Q: A phenylalanine sits on a strand near the start of the target, with helices close by. How does a nanobody meet that site in the DUF4258 domain-containing protein from Thermofilum adornatum?

Target: MIKKKLVFTKHAREAIVKRELDAESILNAILAPDELFWDRRSGCMVAIKKDDLALIVVYEVTNEKFRVVTAFKSSKLVKLIRSKLSKGFWVKIQ

Starting nanobody: QVQLQESGGGLVQPGGSLRLSCAASGTTLSRGESGWYRQAPGKERELVASIASNGYLSYAESVEGRFTISRDNVKNTLYLQMNSLKPEDTAMYYCRDYYSGSWGQGTQVTVSS

A model of the two together, with the target as the first chain:
């Protein structure tokens, strides 16, 4: 049972329209990610859902909410992950 | 032919309420995500609230707790109850059906003191 609300920052709301994303796909990435990271710099979670283009969702978690900070698609997922891990920016989470 | 018809906009004072409606034909809103978006002059169009095919709700942070999205699957109509309106909520409000990719023509909401 999903109990947390999904809310979007101003930046995320604009990004969703500009990048032609949808809230349902963003929720699915958060609830059932293929990979999940924690970003040391921002303290955000980073959920990744793999498809032809990977959907990357950057969000915060509180007791009440998933707060989406931004979302985007990438065709270079392996390179992105490798770069972030090698710099110590992302920490892998199950 | 998909048609989305918004209504319910208007001029209202700060603290007031409005209820927007979006009647859909040629598509079934419950087959996918549908939502309300808004665009103020000189600004980018932005998501206000959406309802997933399974009924899960999402909101812009700035309207959470004040606005309530709902869908009547029998009437094939999407609603936005807007309470505690602020001047910052002034915009053209659009309905979108993601399954068809369609947008409505918009309804103007103006909140002025």
């Amino acid at each position: 049972m999903i109990k947390k609300k999904l809310v979007f920052t101003k930046h995320a709301r604009e990004a969703i329209v500009k990048r032609e994303l949808d809230a349902e796909s963003i929720l699915n990435a958060i609830l059932a990610p293929d990979e999940l990271f924690w970003d040391r710099r921002s303290g955000c979670m980073v959920a990744i859902k793999k498809d032809d283009l990977a959907l990357i969702v950057v969000y915060e978690v509180t007791n009440e909410k998933f707060r989406v900070v931004t979302a985007f698609k990438s065709s270079k997922l392996v390179k992105l992950i490798r770069s972030k891990l090698s710099k110590g920016f992302w920490v892998k989470i199950q | 032919q998909v048609q989305l018809q918004e209504s319910g906009g208007g001029l209202v004072q700060p603290g007031g309420s409005l209820r927007l409606s979006c009647a859909a034909s040629g598509t079934t809103l419950s087959r996918g995500e549908s939502g309300w978006y808004r665009q103020a002059p000189g600004k980018e169009r932005e998501l206000v609230a959406s309802i997933a095919s399974n009924g899960y709700l999402s909101y812009a942070e700035s309207v959470e707790g004040r606005f309530t999205i709902s869908r009547d699957n029998v009437k094939n109509t999407l609603y936005l109850q807007m309470n505690s309106l602020k001047p910052e909520d002034t915009a053209m409000y659009y309905c979108r059906d993601y399954y068809s990719g369609s947008w409505g023509q918009g309804t103007q909401v103006t909140v002025s003191s």

A: Nothing here comes from an assay: the structures and all effects on binding are computed. Numbering runs sequentially along each chain, without an antibody scheme. The binder's CDR2 lies along the target strand bearing Leu6 and Phe8 and reaches the helix bearing Ala23, Glu24 and Leu27. Its framework glutamates pair with target lysines and arginines. This design is the first baseline, and every mutation is in the binder.

Q: How does binding shift, if at all, with glycine in place of Ser50 and serine in place of Tyr56?

A: It is predicted to shift downward. In the baseline, Ser50 only grazes the target's Ala23, while Tyr56 rests against target Ile2, Leu6 and Leu27 and hydrogen-bonds to the backbone of Lys4. The new design has no reliable pose. Losing the large ring is a plausible cause, but the mutations cannot be separated.

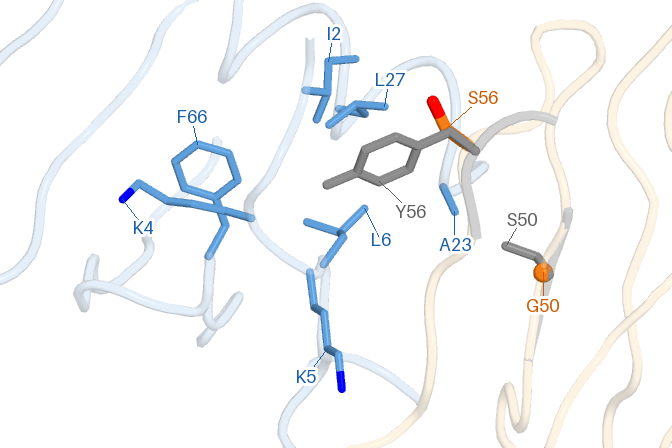
Serine in place of Tyr56 and glycine in place of Ser50, overlaid on the baseline pose near target Leu6, Ala23 and Leu27, with old side chains gray, new ones orange and target residues blue. These views use one predicted model apiece and draw its polar contacts as dashes; a bond that most other predictions lack is treated as absent in the text.

Q: Does glycine in place of Ser50, with methionine in place of Ser53, weaken the interaction?

A: Yes, it is predicted to. Ser53 hydrogen-bonds to the target's Glu24 through both side chain and backbone, and methionine has no hydroxyl to offer. Glycine may also make the binder's strand more flexible. With the pose uncertain, either could be responsible.

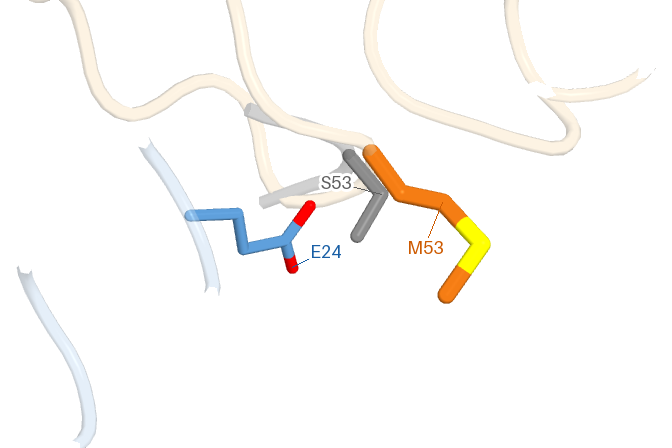
Methionine in place of Ser53, beside target Glu24.

Q: What do tyrosine in place of Ser58 and phenylalanine in place of Tyr59 do to complex formation?

A: Complex formation is predicted to be disfavored. Ser58 fits against the target's Leu6 and Phe8, and Tyr59 pairs its backbone with theirs. Phenylalanine could in principle keep those backbone bonds, so crowding at position 58 is one possibility, though no dependable pose confirms it.

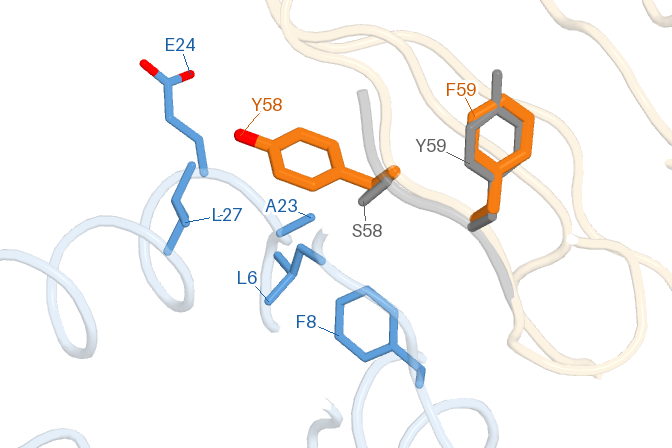
Tyrosine in place of Ser58 and phenylalanine in place of Tyr59, with target Leu6, Phe8 and Leu27.

Q: With asparagine in place of Tyr56, is binding tightened or loosened?

A: Loosened, by the look of the prediction. This lone mutation leaves the binder's placement in doubt. Asparagine can form hydrogen bonds, but it is probably too short and polar to cover the target's Ile2, Leu6 and Leu27 as the ring does.

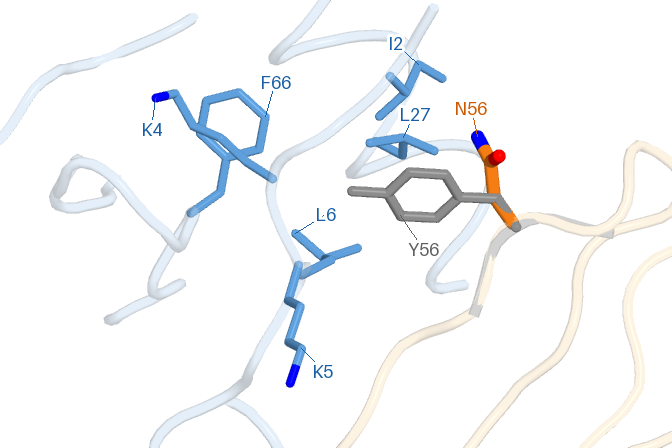
Asparagine in place of Tyr56, overlaid on the baseline pose near target Ile2, Lys4, Leu6 and Leu27.

Q: Is arginine in place of both Glu33 and Tyr56 a gain, a loss or neutral for binding?

A: A predicted loss, with no trustworthy pose. Glu33, in CDR1, sits near the like charges of the target's Asp22 and Glu24, so a positive residue looks sensible. But Glu33 also hydrogen-bonds to the backbone of target Ala23 and Glu24, and the ring at 56 disappears too. The charge reversal cannot be judged on its own.

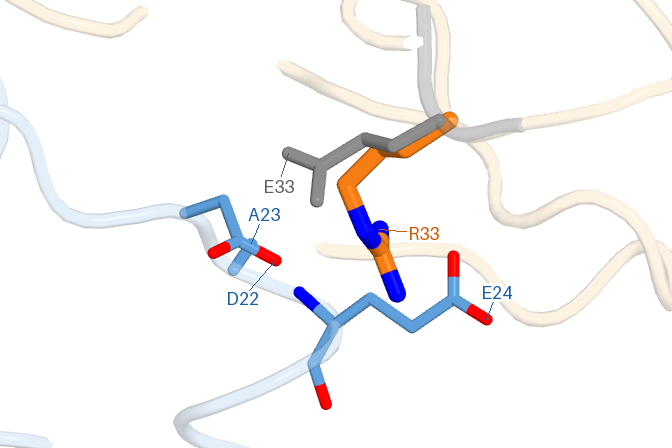
Arginine in place of Glu33, overlaid on the baseline pose near target Asp22, Ala23 and Glu24.

Q: Which way does binding move with asparagine in place of Ala52 and tryptophan in place of Ser58?

A: Downward, in the prediction. Ala52 touches the target's Glu24, and Ser58 nestles against its Leu6 and Phe8. The complex cannot be placed with confidence. Both designs with a bulky ring at 58 fall behind, which suggests limited room, although each carries a second mutation.

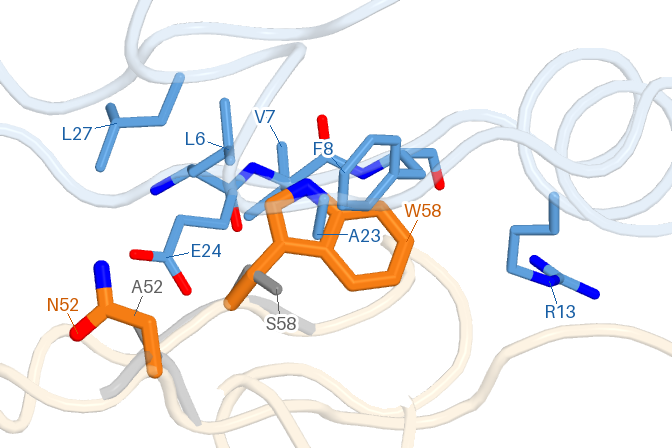
Tryptophan in place of Ser58 and asparagine in place of Ala52, overlaid on the baseline pose near target Leu6, Phe8 and Glu24.

Q: Does aspartate in place of Tyr98 weaken the interaction?

A: Yes, the modelled interaction weakens, and its geometry becomes uncertain. Tyr98, in CDR3, leans against the target's Asp22. An aspartate would bring two negative charges together, so repulsion is a likely explanation.

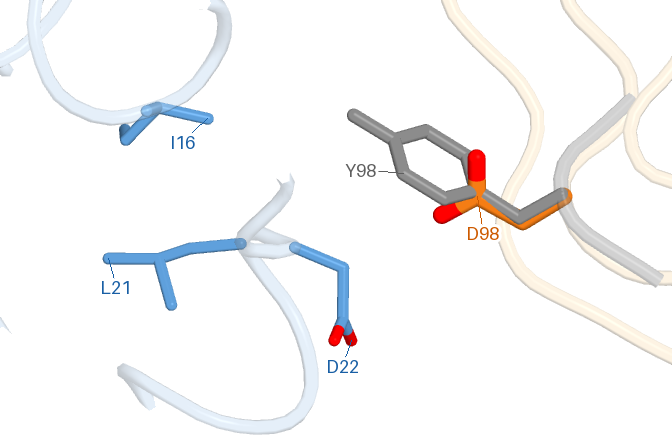
Aspartate in place of Tyr98, overlaid on the baseline pose near target Ile16, Leu21 and Asp22.

Q: What does alanine in place of Tyr98 do to complex formation?

A: It is predicted to leave complex formation about the same, so the baseline stands. Alanine gives up the contact with the target's Asp22 and makes no lasting one of its own. The ring apparently contributes little, which suggests that aspartate's problem is its charge.

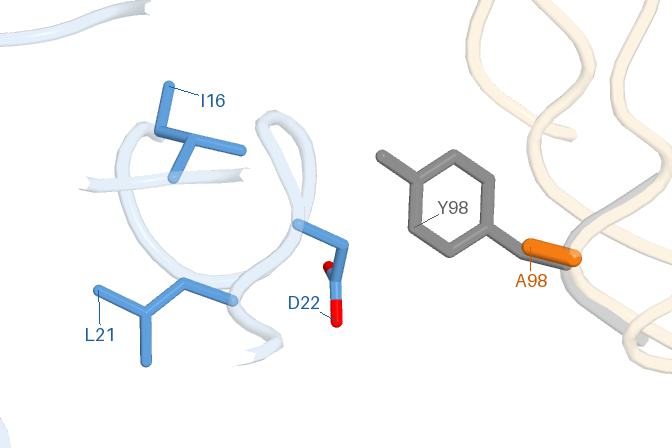
Alanine in place of Tyr98, with target Ile16, Leu21 and Asp22.

Q: With lysine in place of Tyr98, is binding tightened or loosened?

A: Tightened, according to the prediction. Lysine stays against the target's Asp22 and adds a hydrogen bond to the backbone of its Leu21. Elsewhere, binder Arg96 gains a salt bridge to target Glu20 and binder Glu44 meets target Glu14, while Tyr56 leaves target Ile2. A preference for positive charge beside Asp22 fits all three substitutions. This design becomes the baseline.

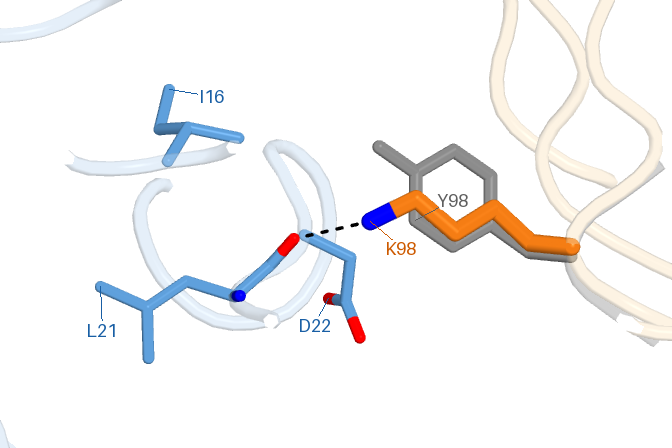
Lysine in place of Tyr98, with target Ile16, Leu21 and Asp22.

Q: Gain, loss or neutral: isoleucine in place of Tyr56 with alanine in place of Ser58?

A: A large predicted loss. Baseline Tyr56 lies against the target's Lys3, Leu6 and Leu27 and bonds to the backbone of Lys4, while Ser58 touches target Leu6 and Phe8. Both mutations remove a hydroxyl, and one removes a ring. No convincing pose emerges to show which matters more.

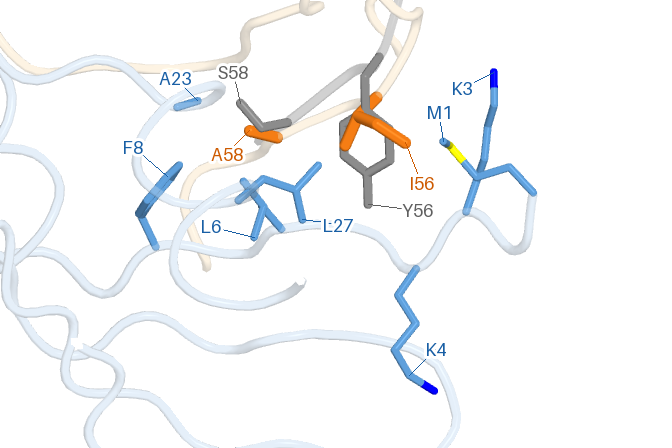
Isoleucine in place of Tyr56 and alanine in place of Ser58, with target Lys3, Leu6, Phe8 and Leu27.

Q: How does binding shift with phenylalanine in place of Ala52 and arginine in place of Tyr59?

A: Sharply upward, in the prediction. Where alanine reaches only the target's Glu24, Phe52 spreads across Ala23, Glu24 and Leu27. Arg59 keeps the backbone pairing with target Leu6 and Phe8 and also touches Lys5. Binder Tyr56 gains a hydrogen bond to the Leu6 backbone, though binder Ser53 loses its bonds to Glu24. Better coverage of the helix may explain the gain, but the mutations arrive together. Both enter the baseline.

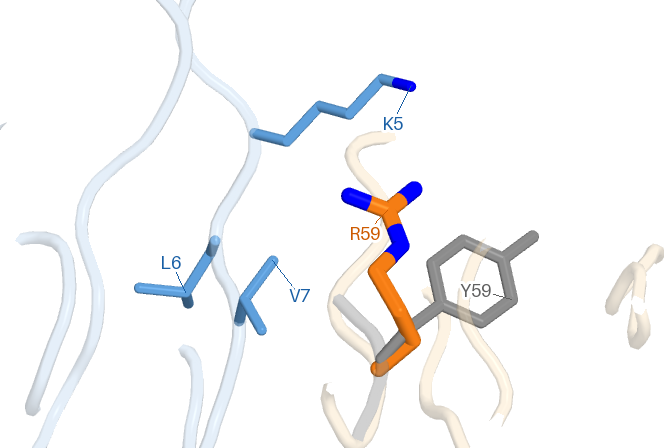
Arginine in place of Tyr59, with target Lys5, Leu6 and Val7.

Q: Does aspartate in place of Thr28, with isoleucine in place of Tyr56, weaken the interaction?

A: Yes, it is predicted to weaken greatly. Neither residue at 28 has a stable contact with the target. Ile56 holds only the target's Leu27, giving up Ile2, Leu6 and the hydrogen bonds to the Lys4 and Leu6 backbone. That makes position 56 the likelier cause.

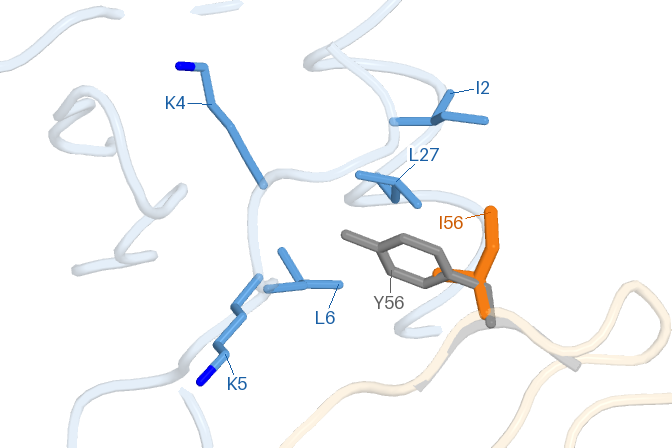
Isoleucine in place of Tyr56, with target Ile2, Lys4, Leu6 and Leu27.

Q: What does isoleucine in place of Tyr56 do to complex formation by itself?

A: Complex formation is predicted to be strongly disfavored, so this mutation is enough for a large loss. Ile56 touches the target's Ile2 and Leu27 but loses Leu6 and the backbone hydrogen bonds. Farther away, binder Lys98 loses the salt bridge it makes with target Asp22 in this baseline, and binder Leu47 loses a backbone bond to target Arg13. Hydrophobicity alone seems insufficient at 56.

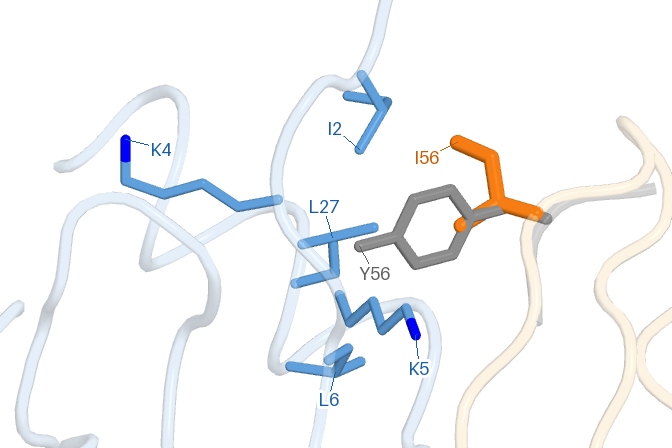
Isoleucine alone in place of Tyr56, with target Ile2, Lys4, Leu6 and Leu27.

Q: With tyrosine in place of Arg59 and asparagine in place of Gly101, is binding tightened or loosened?

A: Tightened, by the look of the model. The restored Tyr59 makes the same target contacts as arginine, and position 101 has no steady contact before or after, so local contacts don't explain the gain. Elsewhere, binder Phe52 reaches target Leu6, Ser53 bonds to target Glu24 again and Asn54 bonds to target Lys3, while binder Glu33 loses its hold on the helix. Arg59 appears dispensable, which points toward Phe52 as the source of the earlier gain. This design is the new baseline.

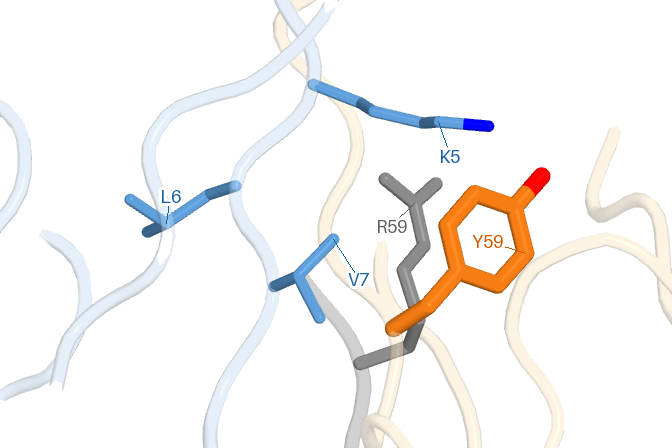
Tyrosine in place of Arg59, with target Lys5, Leu6 and Val7.

Q: Is isoleucine in place of Tyr56, with arginine in place of Lys98, a gain, a loss or neutral?

A: A large predicted loss. Arg98 preserves the salt bridge to the target's Asp22. Tyr56 here spans target Lys3, Lys4, Leu27 and Leu31, whereas isoleucine reaches only Lys3 and Leu27. Binder Ser53 also loses its bond to target Glu24. Given isoleucine's effect alone, it is the probable cause.

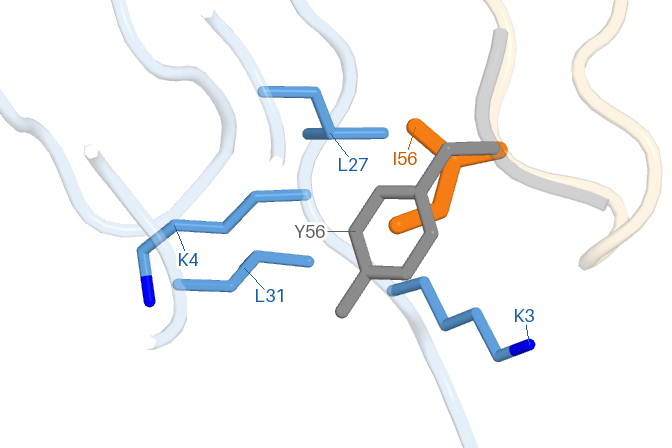
Isoleucine in place of Tyr56, with target Lys3, Lys4, Leu27 and Leu31.

Q: How does binding shift with leucine in place of Tyr56?

A: It is predicted to shift downward, though less steeply than in the isoleucine designs. Leucine likewise keeps the target's Lys3 and Leu27 and misses Lys4 and Leu31, and binder Asn54 loses its bond to Lys3. These contacts don't explain the milder drop, but they suggest that tyrosine's long, flat side chain bridges the site better.

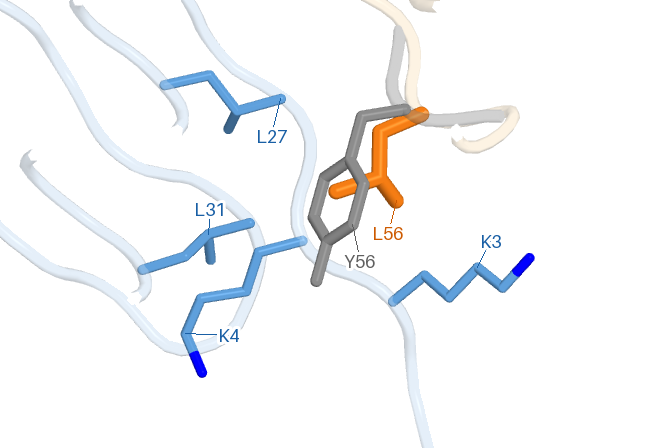
Leucine in place of Tyr56, with target Lys3, Lys4, Leu27 and Leu31.

Q: Which design comes out best overall?

A: The one with phenylalanine in place of Ala52, lysine in place of Tyr98 and asparagine in place of Gly101. It is predicted to bind far better than the start, with a confidently modelled interface.

Final sequence: QVQLQESGGGLVQPGGSLRLSCAASGTTLSRGESGWYRQAPGKERELVASIFSNGYLSYAESVEGRFTISRDNVKNTLYLQMNSLKPEDTAMYYCRDKYSNSWGQGTQVTVSS

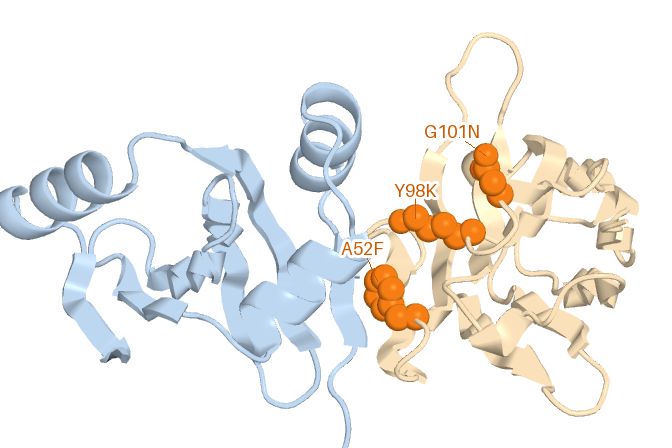
The whole final complex, with the target pale blue, the binder pale orange and side chains that differ from the start as orange spheres.

Q: What does this target want from a binder?

A: The predictions favor a CDR2 whose backbone, at 57 and 59, pairs with the target strand at Leu6 and Phe8. They favor tyrosine at 56, bridging that strand's start and the helix, and probably an aromatic ring at 52, covering target Leu6, Ala23, Glu24 and Leu27. Position 98 suits a positive side chain facing target Asp22. Binder Glu46, Glu61 and Glu64 supply salt bridges to target Arg13, Arg67, Lys5 and Lys65, though their importance is untested.

The predictions argue against an acid at 98 and against smaller polar or aliphatic residues at 56. Bulky rings at 58 and glycine at 50 also look unfavorable, but that evidence comes only from paired mutations.